Designing a nanobody against an S23 ribosomal protein

This site on the S23 ribosomal protein from the Microgenomates group poses a mixed chemical problem: a binder must cover exposed hydrophobic side chains on a helix while accommodating charged neighbours and a polar loop. All structures and binding effects described here are computed, not measured.

Target sequence: MALNKFSRASDKLANLYRAAFYLAKGSNKVGLEFLDKSGITFEGLKTDNQISRLFWAEKILDEYLKLKQNGKQK

Starting nanobody: QVQLVESGGGLVQAGGSLRLSCAASGSISSDNAMGWYRQAPGKQRELVAAILPSGRLNYADSVKGRFTISRDNAKNTVYLQMNSLKPGDTAVYYCNLVMSDSSDYYEYWGQGTQVTVSS

Computed backbone of the complex, before any changes:
Amino acid sequence: MALNKFSRASDKLANLYRAAFYLAKGSNKVGLEFLDKSGITFEGLKTDNQISRLFWAEKILDEYLKLKQNGKQK
Amino acid sequence: QVQLVESGGGLVQAGGSLRLSCAASGSISSDNAMGWYRQAPGKQRELVAAILPSGRLNYADSVKGRFTISRDNAKNTVYLQMNSLKPGDTAVYYCNLVMSDSSDYYEYWGQGTQVTVSS
Repeated sequence: MALNKFSRASDKLANLYRAAFYLAKGSNKVGLEFLDKSGITFEGLKTDNQISRLFWAEKILDEYLKLKQNGKQK
Repeated sequence: QVQLVESGGGLVQAGGSLRLSCAASGSISSDNAMGWYRQAPGKQRELVAAILPSGRLNYADSVKGRFTISRDNAKNTVYLQMNSLKPGDTAVYYCNLVMSDSSDYYEYWGQGTQVTVSS
């Protein structure tokens, strides 16, 4: 992989997607680590139970889709 | 300001069916998830089923194919149809609602309804 396969904006976007994926799987620690790496914060985020993790995973995925659609990935 | 009222629990023989209802009242954002947890004596509370804001469904492996979660958005009511019940389904079932409203996050729990499955 010649270039770190993802640009910095692409890395942030990929980390946002991974955050949603792992939170939805119930891998709370891993999901939150990817969310931190994404640089995106969600006010009021709490992941203490599975429905809350699923709820926030959906909101994170919505943000991913919004940013991907707008082409703004920094 | 949101109240959850559960109903439909009770005693049933193995192989039977029950339908739980959870009616939410108050100021409820359309951006919400609702679902059911259960807790048997001496065990940790576990997720049974959830409906997400998108309508996506989530089930515990132990209930897939036997339980069906659904929602009536007009009534802000979630249902859990429980078929082919087993003694291992015996627990207190709790309704949960989480929602986001203007950057605030809210979480509400029902009081619980007992489900007892006799062999």

Numbering runs sequentially along each chain, without an antibody scheme. Each candidate makes swaps in the incumbent, the best nanobody so far.

Problem. S103G replaces a CDR3 serine with no steady target contact. Is this candidate predicted to bind worse?

Solution. No, better, and it becomes the incumbent. Gly103 only brushes target Glu43 and Gly44; its backbone freedom may help the loops settle together.

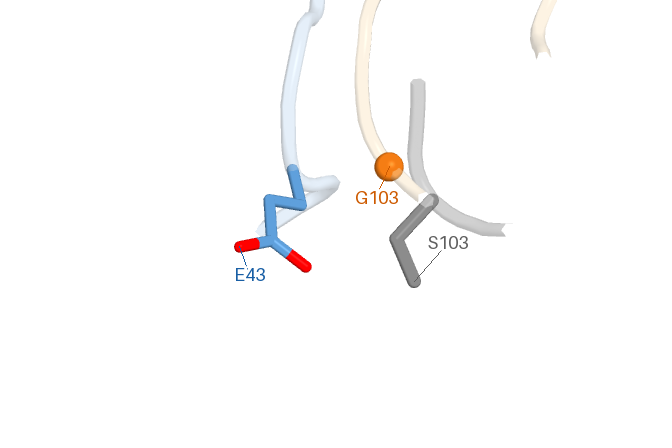
S103G near target Glu43, with the old side chain gray, the new orange and target residues blue. These views use one predicted model apiece and draw its polar contacts as dashes; the text counts only contacts that most of the models share.

Problem. D31P replaces a CDR1 aspartate that touches target Phe55 and forms a salt bridge with Lys59. Is predicted binding tighter or looser than the incumbent's?

Solution. Looser, so Asp31 stays. Proline still meets Phe55, and binder Tyr105 gains a hydrogen bond to target Ser52, but losing the salt bridge probably costs more.

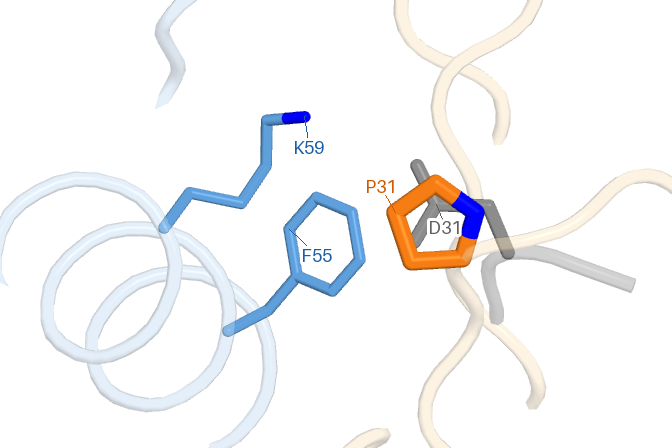
D31P with target Phe55 and Lys59.

Problem. P53N replaces a CDR2 proline resting against target Phe55. What is the computed binding outcome?

Solution. No meaningful shift, so the incumbent stands. Asn53 trades that contact for a backbone hydrogen bond to target Glu58, perhaps an even exchange.

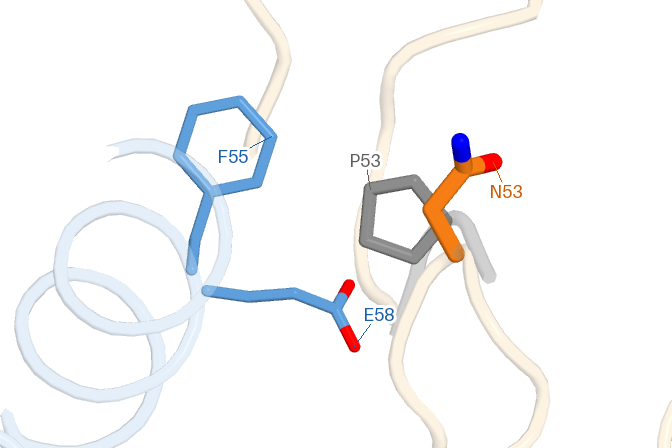
P53N with target Phe55 and Glu58.

Problem. V98P+S100A alters CDR3, where Val98 touches target Ile51, Ser52 and Phe55, and Ser100 also meets Phe55. Might poorer binding be expected?

Solution. Yes, far poorer, and both swaps are dropped. Ala100 keeps Phe55, but Pro98 loses it, and binder Tyr105 leaves Ser52. The loop may be distorted, though neither swap is isolated here.

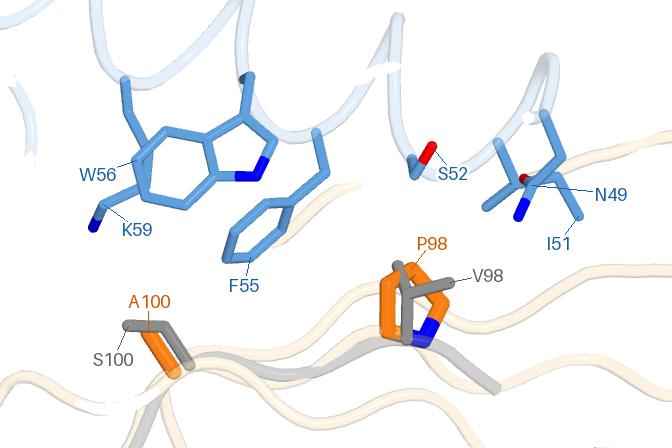
V98P+S100A with target Ile51, Ser52 and Phe55.

Problem. S100R puts arginine where CDR3 meets target Phe55. Is modelled binding going to be worse?

Solution. No, about equal, and Ser100 stays. Arginine reaches both Phe55 and target Trp56, a gain possibly offset by binder Val98 losing target Ser52.

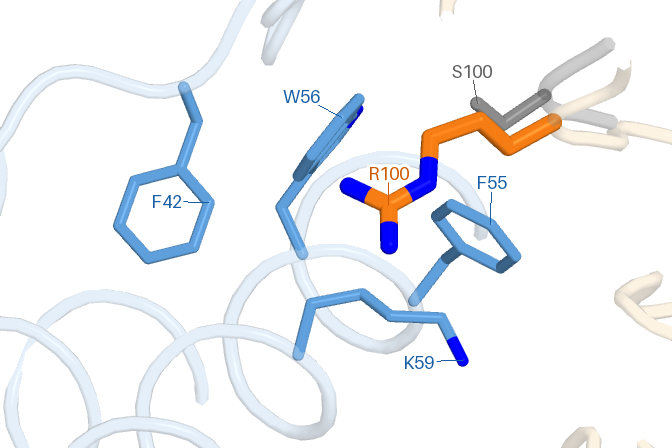
S100R with target Phe55 and Trp56.

Problem. N58V replaces a CDR2 asparagine lying against target Leu54. Should this candidate bind more tightly or more loosely?

Solution. Neither; predicted binding is similar, and Asn58 stays. Valine also touches Leu54, suggesting that the amide is dispensable. At target Ser52, binder Val98 and Tyr105 lose packing while Tyr105 gains a hydrogen bond.

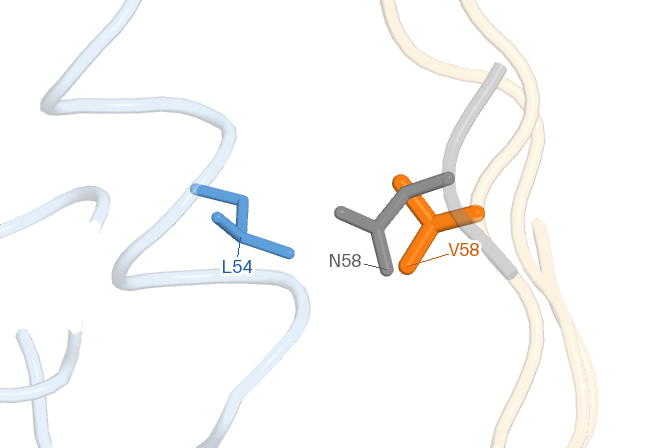
N58V with target Leu54.

Problem. L52K replaces a CDR2 leucine nestled against target Leu54 and Glu58. What is the predicted effect on binding?

Solution. A large reduction, so Leu52 stays. Lysine touches the same residues, leaving the result unexplained by contacts. Partly burying a charge beside Leu54 may be costly, even with glutamate nearby.

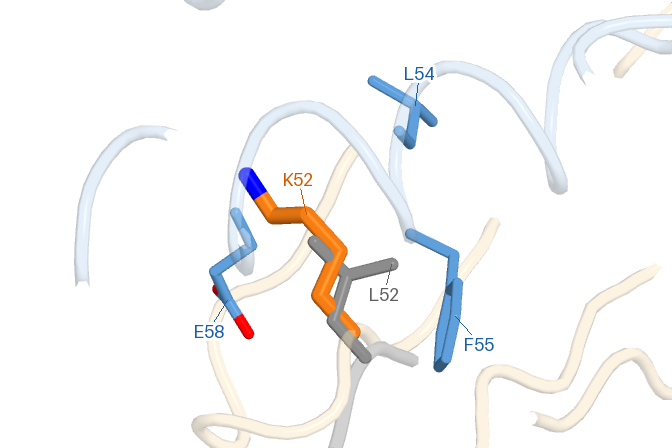
L52K with target Leu54, Phe55 and Glu58.

Problem. L52N puts a neutral amide in place of that leucine beside target Leu54 and Glu58. Might it bind more poorly?

Solution. Yes, much poorer binding is expected, and the swap is dropped. No reliable bound arrangement emerges. Together with lysine's result, this suggests that the position needs a hydrophobic side chain.

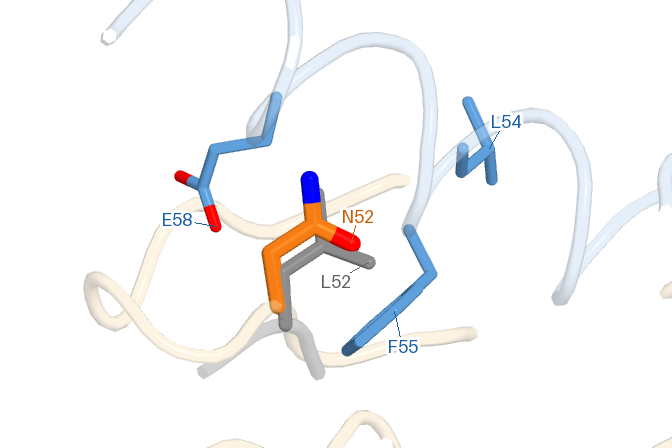
L52N with target Leu54, Phe55 and Glu58.

Problem. D31M+A33F changes two CDR1 residues touching target Phe55; the aspartate also pairs with target Lys59. Is this candidate predicted to bind worse?

Solution. Yes, far worse, and the incumbent stands. The nanobody cannot be placed with confidence. Lost charge pairing, crowding by the new ring, or both could be responsible.

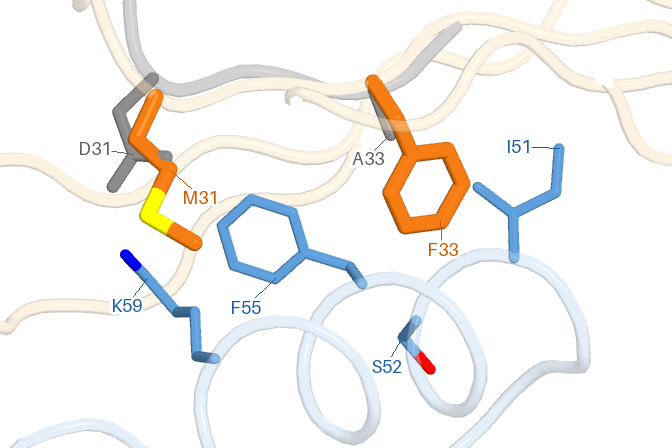
D31M+A33F laid onto the earlier design's pose, with target Phe55 and Lys59.

Problem. A33H+P53Y replaces a CDR1 alanine and a CDR2 proline, both against target Phe55. Is computed binding tighter or looser?

Solution. Much looser, so neither swap is kept. The bound geometry is uncertain, but two aromatic side chains may need more room than the space around Phe55 allows.

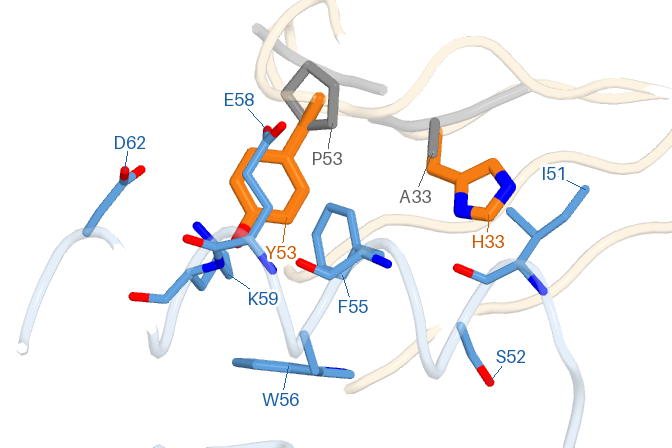
A33H+P53Y laid onto the earlier design's pose, with target Phe55 and Glu58.

Problem. D104R+Y105S alters CDR3, where Asp104 has no steady partner and Tyr105 touches target Gly44, Lys46, Ser52 and Trp56. What is the predicted binding outcome?

Solution. An improvement, and both swaps join the incumbent. Arg104 grazes Gly44, while Ser105 hydrogen-bonds to the Gly44 backbone and touches Lys46. Binder Ser100 gains Trp56, although binder Tyr37 loses packing against target Asn49. The loops may fit more closely, but neither swap can take sole credit.

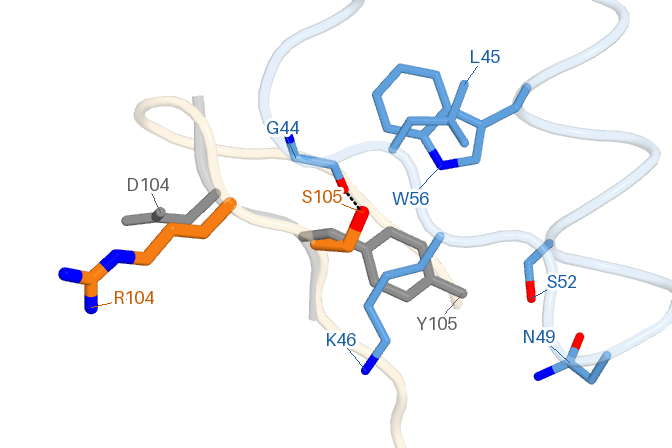
D104R+Y105S with target Gly44, Lys46, Ser52 and Trp56.

Problem. P53N+S100N replaces the CDR2 proline on target Phe55 and the CDR3 serine on target Phe55 and Trp56. Might poorer binding be expected?

Solution. No; it should be similar, and the incumbent stands. Asn53 again exchanges Phe55 for a backbone hydrogen bond to target Glu58. Asn100 keeps both rings and hydrogen-bonds to the target Glu43 backbone. These bonds may merely repay the cost of displacing water.

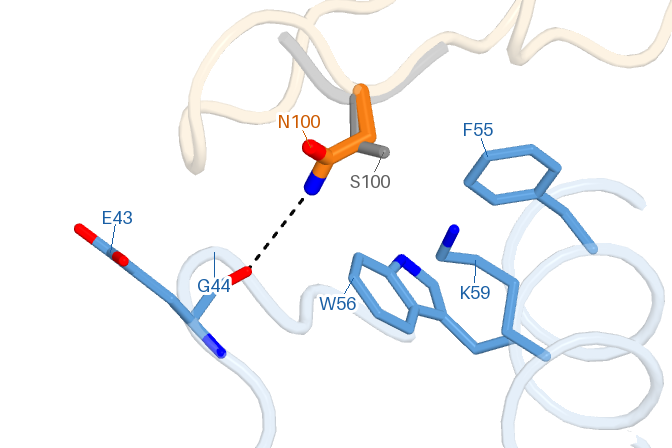
S100N with target Glu43, Phe55 and Trp56.

Problem. D31P+V98P replaces CDR1 Asp31, which meets target Phe55 and Lys59, and CDR3 Val98, which meets target Ile51, Ser52 and Phe55. Is modelled binding going to be worse?

Solution. Yes, far worse, and both swaps are dropped. Pro31 keeps Phe55 without the salt bridge, and Pro98 loses Phe55. D31P was unfavourable alone, and the second proline probably compounds the damage.

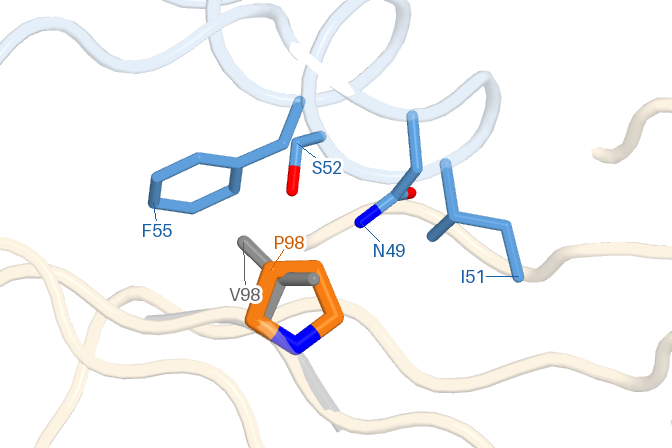
V98P with target Asn49, Ile51, Ser52 and Phe55.

Problem. V98P alone replaces the valine against target Ile51, Ser52 and Phe55. Is predicted binding tighter or looser?

Solution. Looser, so Val98 stays. Proline retains all three partners, and some contacts form elsewhere, but the backbone hydrogen bond between binder Gly103 and target Gly44 disappears. Proline's constrained backbone may disturb the rest of CDR3.

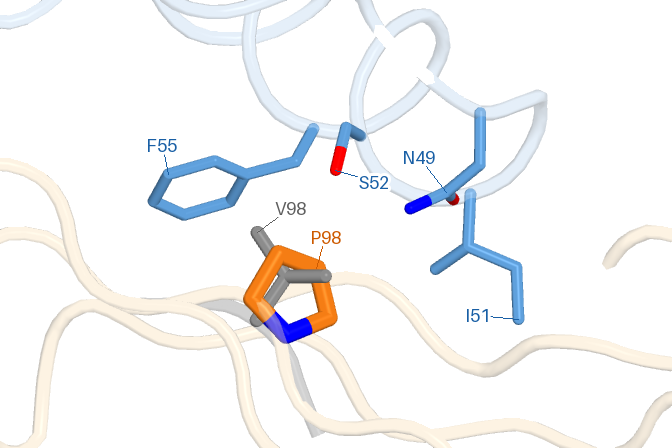
V98P with target Ile51, Ser52 and Phe55.

Problem. V98Y+S105D replaces that same valine and the CDR3 serine that bonds to target Gly44 and touches Lys46. What is the computed binding outcome?

Solution. A reduction, so the incumbent stands. Tyr98 keeps valine's partners and hydrogen-bonds to target Trp56, while Asp105 trades the Gly44 bond for a salt bridge with Lys46. Binder Asp31 and Ala33 both lose target Phe55. These losses may outweigh the gains, though the swaps' effects cannot be separated.

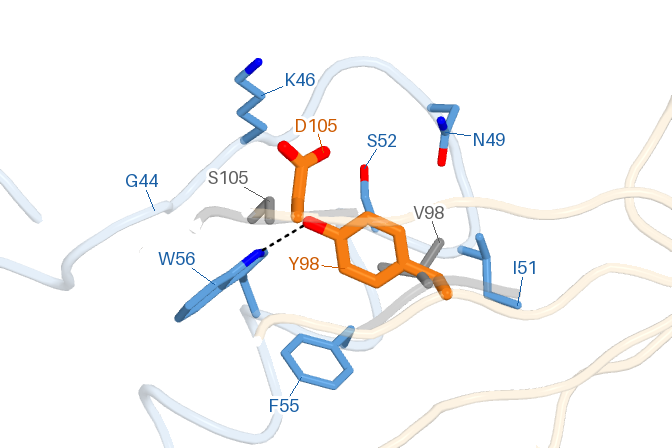
V98Y+S105D with target Gly44, Lys46, Phe55 and Trp56.

Problem. E107S replaces a CDR3 glutamate that hydrogen-bonds to target Asn49 and lies near target Asp48. Might this candidate bind more poorly?

Solution. No; it is expected to bind better and becomes the incumbent. Serine keeps the hydrogen bond, and binder Tyr37 regains packing against Asn49. Relief of repulsion between two negative charges is the likely reason.

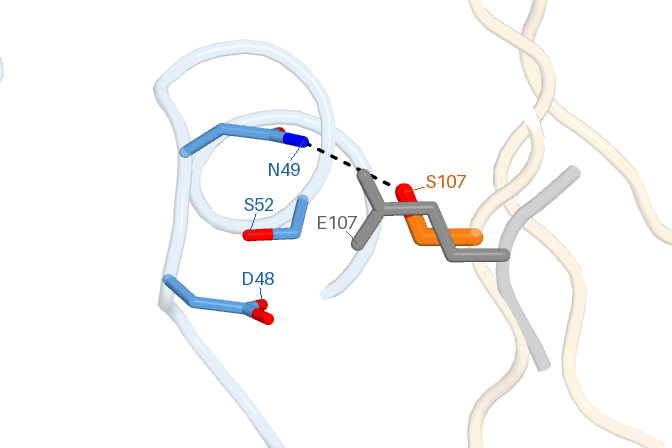
E107S with target Asp48, Asn49 and Ser52.

The best design overall carries S103G+D104R+Y105S+E107S. It has a confidently modelled interface and is predicted to bind far better than the starting nanobody.

Final sequence: QVQLVESGGGLVQAGGSLRLSCAASGSISSDNAMGWYRQAPGKQRELVAAILPSGRLNYADSVKGRFTISRDNAKNTVYLQMNSLKPGDTAVYYCNLVMSDSGRSYSYWGQGTQVTVSS

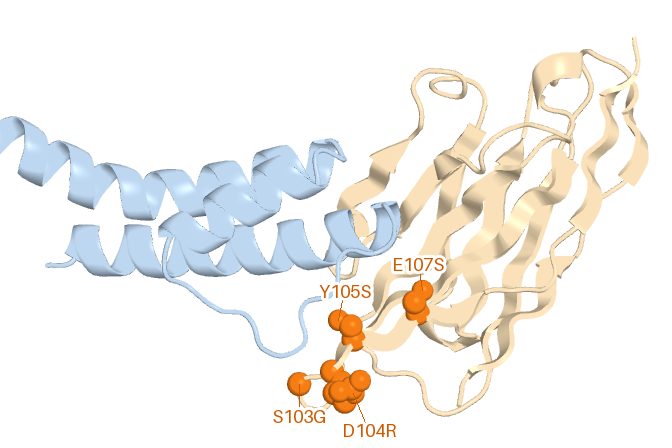
The final complex, with the target pale blue, the binder pale orange and side chains that differ from the start as orange spheres.

On the target helix, the predictions favor compact, largely nonpolar packing: binder Ala33 and Val98 against target Phe55, binder Leu52 against target Leu54, and binder Leu47 and Ala50 against target Ile51. Polar partners surround this patch, with binder Asp31 pairing with target Lys59, and the unvaried binder Ser54 and Tyr37 hydrogen-bonding to target Glu58 and Asn49, respectively.

Along the target loop, they favor a binder with glycine at 103, arginine and serine together at 104 and 105, and a small, neutral hydrogen-bonding side chain at 107. Binder positions 53, 58 and 100 tolerate some swaps without benefit. The predictions argue against proline at 31 or 98, polar residues at 52, negative charge near target Asp48, and combinations that add bulk around target Phe55.